Nanobody substitutions at the surface of a SIP domain-containing protein from Citricoccus

The target was a SIP domain-containing protein from Citricoccus, possibly one domain of a longer chain. The binder was a nanobody of 122 residues. Every structure and every verdict on binding below was computed; nothing was measured in a laboratory. Residues are numbered sequentially along each chain, so the nanobody numbers do not follow an antibody scheme.

Target sequence: MSGASHFLFVGDHRDVELIARILATLPDTSYGQVFIEVPSDQCIVPIAAPQGMTVHWLLNSPQDAPAAPGDRALQALNAWAVEWMADHLTGHDLPYLMWVGCHGNLGVSERCRDLSAVNGELHLHHPHFH

Starting nanobody sequence: QVQLVESGGGSVQPGGSLRLSCVVSGYTSRVASVGWFRQVPGKGLEWVSGIIRIFGVSYYADSVKGRFTISQDNAKNTVYLQMNSLKPEDTAMYYCAAELWYDPDLDEDVYWGKGTQVTVSS

In silico complex, binder last:
Amino acid sequence: MSGASHFLFVGDHRDVELIARILATLPDTSYGQVFIEVPSDQCIVPIAAPQGMTVHWLLNSPQDAPAAPGDRALQALNAWAVEWMADHLTGHDLPYLMWVGCHGNLGVSERCRDLSAVNGELHLHHPHFH
Amino acid sequence: QVQLVESGGGSVQPGGSLRLSCVVSGYTSRVASVGWFRQVPGKGLEWVSGIIRIFGVSYYADSVKGRFTISQDNAKNTVYLQMNSLKPEDTAMYYCAAELWYDPDLDEDVYWGKGTQVTVSS
Repeated sequence: MSGASHFLFVGDHRDVELIARILATLPDTSYGQVFIEVPSDQCIVPIAAPQGMTVHWLLNSPQDAPAAPGDRALQALNAWAVEWMADHLTGHDLPYLMWVGCHGNLGVSERCRDLSAVNGELHLHHPHFH
Repeated sequence: QVQLVESGGGSVQPGGSLRLSCVVSGYTSRVASVGWFRQVPGKGLEWVSGIIRIFGVSYYADSVKGRFTISQDNAKNTVYLQMNSLKPEDTAMYYCAAELWYDPDLDEDVYWGKGTQVTVSS
């Protein structure tokens, strides 16, 4: 499938506006997944996305540790990586374009580093500021 | 290594305009985004604006929306910040920064310029 890109967007409630703007720039043929962690279902908003993009809202649990936002998003990132990246153990030129927010969550940042360490040409952007 | 050099700072009266430039050199193919930040002495660093290169998305802090415009000229590896309707509270040292695609072999994935001073006073 030459030329196709598989997009992954991971964020928390602070990332919603930026993710929505990025999704609006994508071609209608785009494929992938969006995971957004929010503190309550009142934070869920309509997001326009290409038909091949699935938006998943993750509700933060009151019983979760009170670390920086992103623990649910990290779980989703881990599951996604197992599902989609396990078959690329030795590959280069991976088809993924990944944007991972959740600024300040150390677990998310460590996971992004681990993914990049084993996949040297992975297009993953994890911004430090927002 | 990525190097950034800002220019275009200076002194203007309220309501005036300035255009900052940030020339990026080095491993520019690894640069995922370029942003502008500002700092008033004794205060924390404030993000102002950013551009995500692969998506062509520009975004802004609420305090500058409608007044500031970030743009890029990829042929020159240069990012601009057009600042209009300047206010005294915009007075700060302005820095550009490049964020790279993650690379665990590098000690840093954010590179900073040395800054350019913007002063808005009557």

In its modelled pose, the starting nanobody used all three binding loops and part of its framework. In CDR2, Ile52, Phe55, Val57 and Tyr59 lay against a nonpolar patch of the target that included Phe9, Leu18, Ile22 and Leu26, with Val57 also touching the target's Arg21. In CDR3, Trp101 packed on the target's His123, Leu124 and His125, while Tyr102 reached Cys112, Arg113, Ser116, Leu124 and His126. Glu99 hydrogen-bonded through its side chain to the backbone of the target's His128. Binder framework residues Phe37 and Trp112 covered the target's Phe129. In each round, the variant was compared with the template, meaning the best design up to that point.

1. Round 1 combined Val57Ser and Pro104Ile. Val57, in CDR2, had packed on the target's Arg21 and Ile22; Pro104, in CDR3, had packed on its Ser116 and Ala117. The pair was predicted to be very harmful, and the template was kept. The model no longer placed either residue dependably. Serine offers little nonpolar surface to Ile22, which may have contributed, but the two substitutions were not separated.

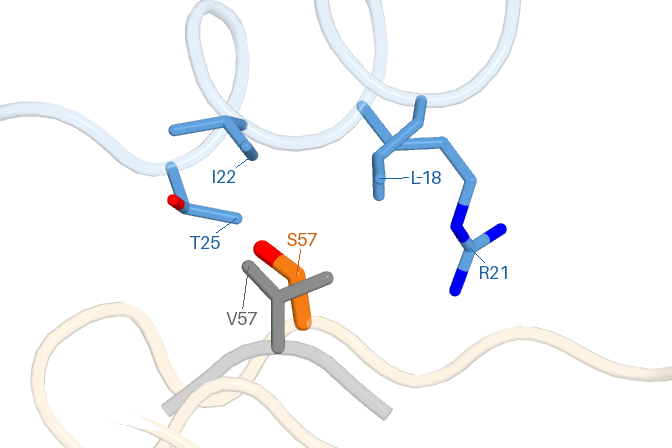
Val57Ser in close-up, with the old side chain in gray, the new one in orange and the target's Leu18, Arg21, Ile22 and Thr25 in blue. In every panel, a dashed line is a polar contact in that particular model; a bond that most other predictions lack is treated as absent in the text.

2. Round 2 tested Pro104Leu alone, at the CDR3 position that had rested on the target's Ser116 and Ala117. The variant was a better predicted binder and became the template. Leu104 packed on the target's Gly120 instead, and the neighboring Tyr102 gained a hydrogen bond to the target's His128. That new bond may have helped, though the contacts explain the gain only in part.

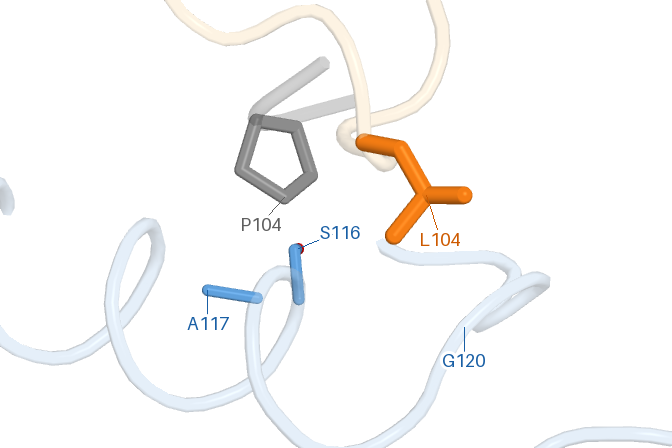
Pro104Leu, with the old binder laid onto the new pose, beside the target's Ser116, Ala117 and Gly120.

3. Round 3 introduced Tyr102Ser. This CDR3 tyrosine had packed on the target's Cys112, Arg113, Ser116, Leu124, His126 and His128, hydrogen-bonded to His128, and paired backbone to backbone with Leu124. The substitution was predicted to be harmless, making no real difference, and the template stayed. Ser102 kept the backbone pairing with Leu124 and added a hydrogen bond from its own backbone to the target's Ser116. The retained backbone contact may have offset the lost ring.

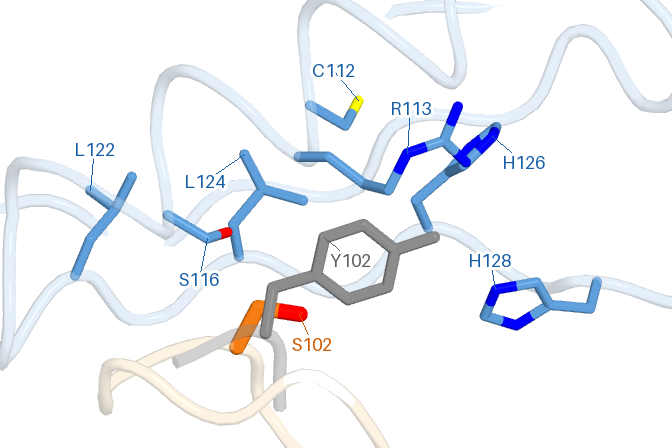
Tyr102Ser in close-up, with the target's Cys112, Arg113, Ser116, Leu122, Leu124, His126 and His128.

4. Round 4 made Trp101Ser. Trp101, in CDR3, had covered the target's Leu97, His123, Leu124 and His125. The result was a much poorer predicted binder, so the template was unchanged. Ser101 made only faint contact with His123, Leu124 and His125. Elsewhere, Glu99 and Tyr102 lost their hydrogen bonds to the target's His128, and Trp112 came away from Phe129. Serine probably has too little surface to replace a large aromatic ring here.

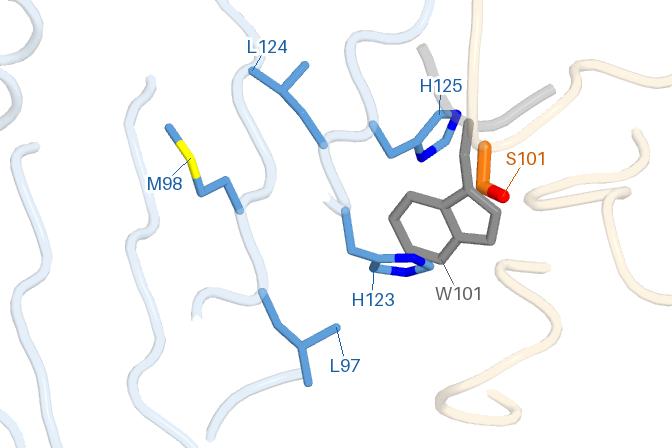
Trp101Ser in close-up, with the target's Leu97, Met98, His123, Leu124 and His125.

5. Round 5 tried Phe55Pro. Phe55, in CDR2, had sat among the target's Met1, Phe9, Ile22, Leu26 and Leu97. The substitution was predicted to be very harmful and was not carried forward. The model gave no reliable placement for Pro55. A likely reason is that proline's small, rigid ring cannot fill the space of a phenyl group in such nonpolar surroundings.

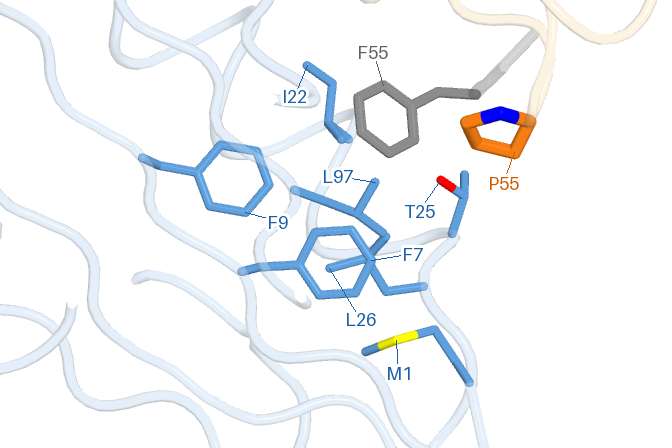
Phe55Pro in close-up, with the target's Met1, Phe7, Phe9, Ile22, Thr25, Leu26 and Leu97.

6. Round 6 returned to position 102 with Tyr102Glu, replacing the same broad set of tyrosine contacts described in round 3. The variant was predicted to bind about as well as the template, which was retained. Glu102 kept the backbone pairing with the target's Leu124, packed on Leu124 and His126, and hydrogen-bonded to His128. Phe55 gained the target's Phe7, while Glu99 and Val110 lost contacts with His128. As with serine, the surviving backbone pairing may explain the tolerance.

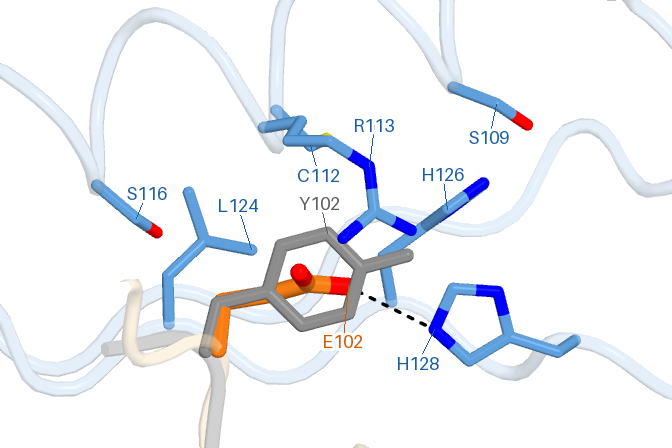
Tyr102Glu in close-up, with the target's Ser109, Cys112, Arg113, Ser116, Leu124, His126 and His128.

7. Round 7 joined Arg30Lys + Ile52Tyr + Val110Leu. Arg30, in CDR1, had no steady contact with the target; Ile52, in CDR2, had packed on its Leu18, Ile22 and Trp99; Val110, in CDR3, had packed on its His128 and Phe129. Together they gave a much poorer predicted binder, and the template stood. Tyr52 kept Leu18, gained His125 and hydrogen-bonded to Trp99, but lost Ile22. Leu110 kept only Phe129. Ser33 lost its hydrogen bond to the target's His125, and Phe55 lost Phe9, yet several other contacts appeared. The contacts do not single out a cause.

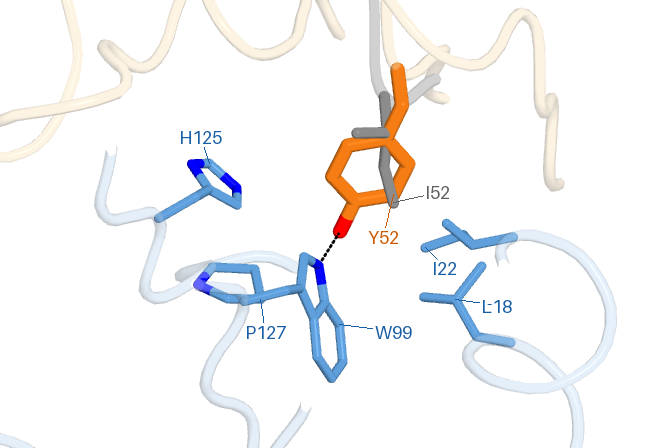
Ile52Tyr in close-up, with the target's Leu18, Ile22, Trp99, His125 and Pro127.

8. Round 8 made Asp109Arg, reversing the charge of a CDR3 residue that had formed a salt bridge with the target's Arg113 and packed on its His128. The change was predicted to be harmless, neither better nor worse, and the template remained. Arg109 only grazed the target's Ser116. Val110 lost His128, while Val57 gained Leu18. The salt bridge probably contributed little to the predicted binding.

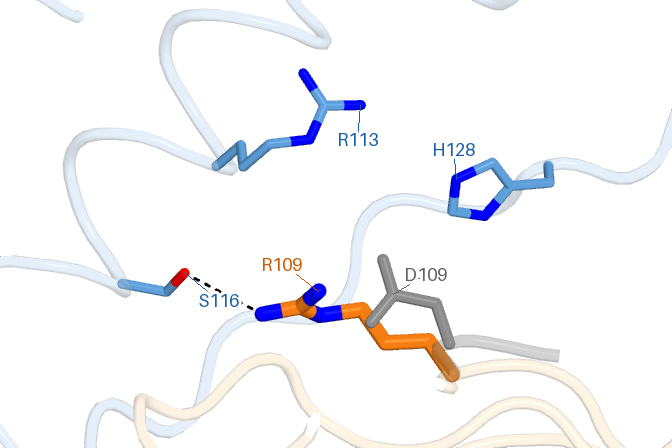
Asp109Arg in close-up, with the target's Arg113, Ser116 and His128.

9. Round 9 paired Ser33Tyr with Trp101Tyr. Ser33, in CDR1, had hydrogen-bonded to the target's His125; Trp101 had packed on its Leu97, His123, Leu124 and His125. The pair was predicted to be helpful and became the template. Tyr33 packed on His125 and Phe129, and Tyr101 kept His123, Leu124 and His125. Arg30 gained a side-chain hydrogen bond to the backbone of the target's Leu122, although Tyr102 lost its bond to His128. Retaining an aromatic ring at 101 probably mattered, but the separate effects of the two substitutions are unknown.

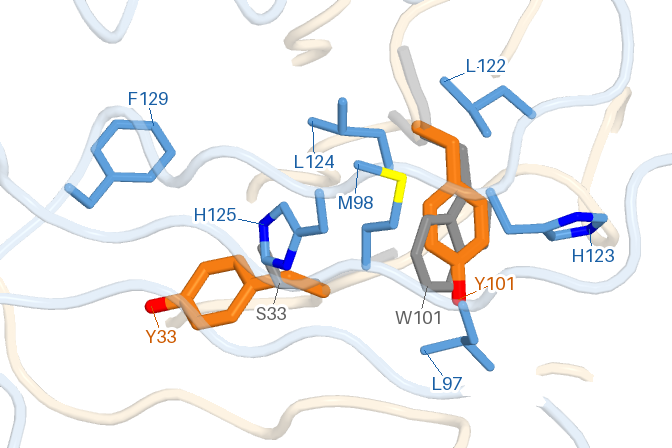
Trp101Tyr and Ser33Tyr in close-up, with the target's Leu97, Met98, Leu122, His123, Leu124, His125 and Phe129.

10. Round 10 combined Ala32Tyr + Phe55Met + Ser58Trp. Ala32, in CDR1, had packed on the target's His125. Phe55 had packed on its Phe7, Phe9, Ile22, Leu26 and Leu97, and Ser58, in CDR2, had hydrogen-bonded to Arg21 through its own backbone. The trio was predicted to be very harmful, leaving the template in place. None of the three new side chains had a dependable position. Added bulk at 32 and 58 may have crowded the interface, but the losses cannot be divided among the substitutions.

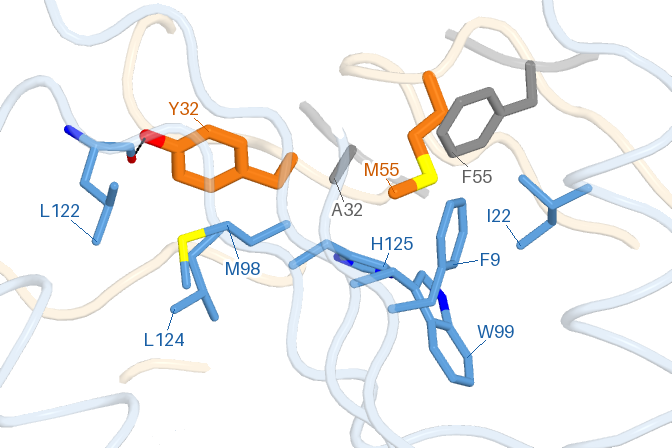
Phe55Met and Ala32Tyr in close-up, with the target's Phe9, Ile22, Met98, Trp99, Leu122, Leu124 and His125.

11. Round 11 tested Ile54Tyr, in CDR2, where isoleucine had packed on the target's Leu97. The new design was a better predicted binder and took over as the template. Tyr54 packed on the target's Met1, Phe7 and Leu97, and its side chain hydrogen-bonded to the backbone of Ala4. Tyr101 also gained Leu97. The larger aromatic side chain, with a polar hydroxyl, probably suited this mix of nonpolar surface and exposed backbone.

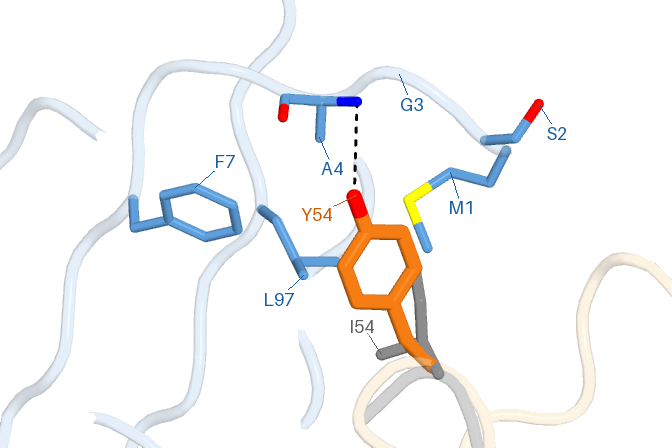
Ile54Tyr in close-up, with the target's Met1, Ser2, Gly3, Ala4, Phe7 and Leu97.

12. Round 12 brought together Ser58Gly + Tyr102Phe + Val110Tyr. Ser58 had bonded to the target's Arg21 through its backbone; Tyr102 had packed on Cys112, Arg113, His126 and His128 and paired with the Leu124 backbone; Val110 had packed on His128 and Phe129. Overall, the set was predicted to be neutral, and the template did not change. Gly58 kept the Arg21 bond, which needs no side chain. Phe102 kept the backbone pairing but lost His128, and Tyr110 kept only Phe129. Any opposing effects within the trio remain hidden.

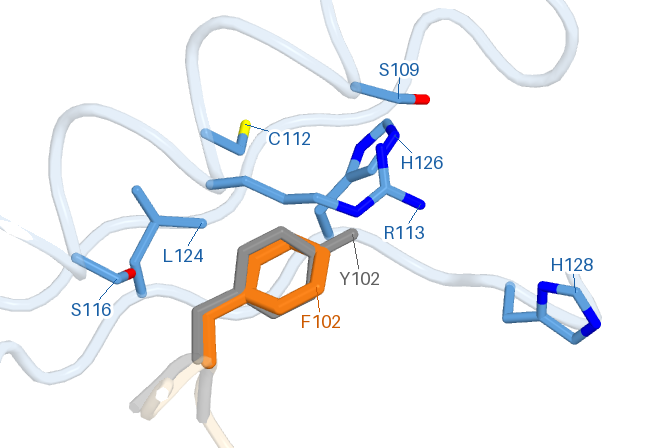
Tyr102Phe, from the three-part variant, with the target's Ser109, Cys112, Arg113, Ser116, Leu124, His126 and His128.

13. Round 13 examined Tyr102Phe alone, at the position that had touched the target's Cys112, Arg113, His126 and His128 and paired with the Leu124 backbone. It made no appreciable difference to predicted binding, and the template was kept. Phe102 preserved the backbone pairing and most of the packing, exchanging His128 for Ser116. The tyrosine hydroxyl therefore appears dispensable.

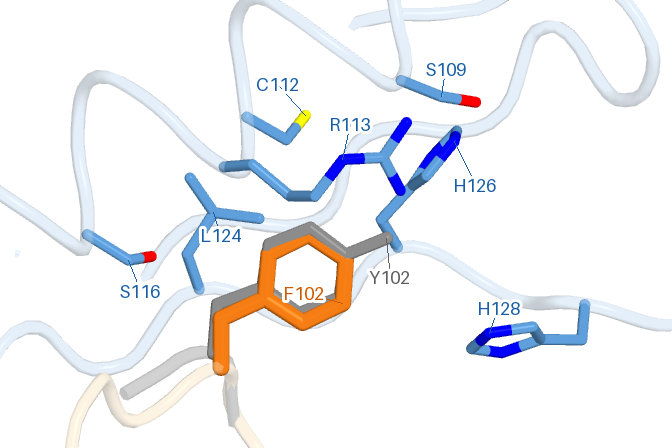
Tyr102Phe as a single substitution, with the target's Ser109, Cys112, Arg113, Ser116, Leu124, His126 and His128.

14. Round 14 made Asp109Asn, removing the charge from a CDR3 side chain that now packed only on the target's His128. Predicted binding was essentially unchanged, and the template stayed. Asn109 had no steady contact with the target. Tyr102 lost His128, while Tyr59 gained a side-chain hydrogen bond to the backbone of His130. Along with the arginine result, this suggests that a negative charge at 109 is not needed.

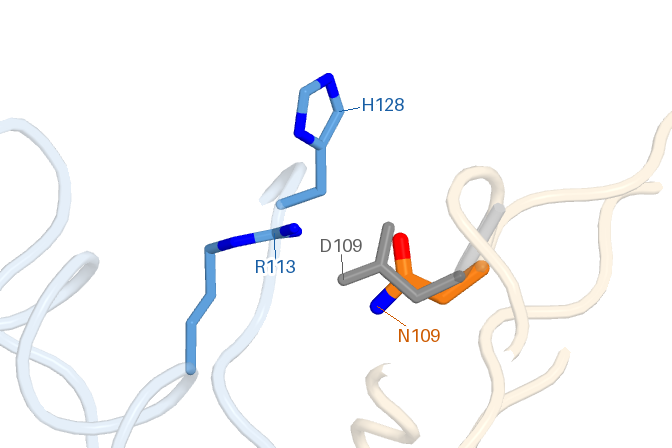
Asp109Asn in close-up, with the target's Arg113 and His128.

15. Round 15 combined Tyr33Gly + Ser58Gly + Val110Tyr. Tyr33 had packed on the target's His125, Ser58 had held Arg21 through its backbone, and Val110 had packed on His128 and Phe129. The combination was a better predicted binder and became the template. Gly33 made only slight contact with His125, Gly58 kept its backbone bond, and Tyr110 covered His128 and Phe129. Ile52 gained Trp99 and His125, and Trp47 gained Phe129, while Tyr102 lost Cys112 and Arg113. Removing the Tyr33 side chain may have left room for Ile52 to reach His125, but no single substitution can be credited.

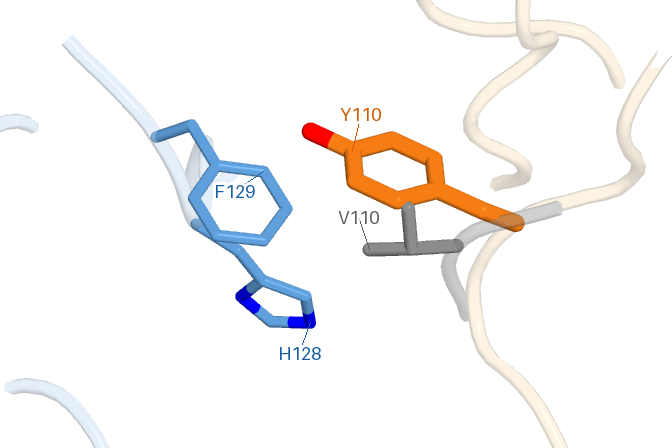
Val110Tyr in close-up, with the target's His128 and Phe129.

The design from round 15 was the best overall and a much better predicted binder than the starting nanobody. It carried Ser33Gly, Ile54Tyr, Ser58Gly, Trp101Tyr, Pro104Leu and Val110Tyr relative to the start.

Final nanobody sequence: QVQLVESGGGSVQPGGSLRLSCVVSGYTSRVAGVGWFRQVPGKGLEWVSGIIRYFGVGYYADSVKGRFTISQDNAKNTVYLQMNSLKPEDTAMYYCAAELYYDLDLDEDYYWGKGTQVTVSS

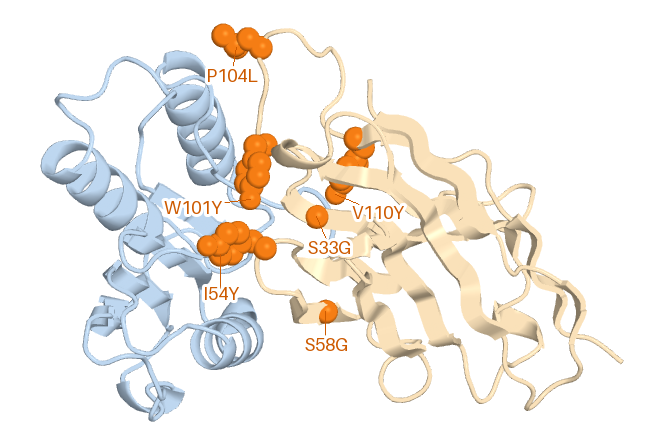
The whole final complex, with the target in pale blue, the binder in pale orange and the side chains that differ from the start shown as orange spheres.

For this target, the predictions favor a CDR2 that fills the nonpolar patch. Phenylalanine at 55 is the clearest requirement: proline was very harmful there, and methionine appeared in a failed combination. Tyrosine at 54 is favored beside the target's Met1, Phe7 and Leu97. Ile52 and Val57 also cover this region, and their replacements occurred only in failed combinations, so keeping them is prudent rather than proven. At 58, glycine is compatible with the backbone bond to Arg21, while tryptophan appeared only in a failed set.

Against the target's histidine-rich tail, position 101 needs an aromatic side chain; tyrosine worked in combination, and serine alone was very harmful. Tyrosine at 110 can cover His128 and Phe129, but its benefit depended on, or was masked by, its partners. Small residues at 32 and 33 fit the final pose, although tyrosine at 33 had also been part of an improved pair. Leucine at 104 helped on its own, even though it is not among the final design's main contacts. Positions 102 and 109 tolerated varied chemistry, so they offer freedom for other design needs. The main things to avoid are losing the ring at 55 or 101 and, more tentatively, adding bulk at 32 or 58.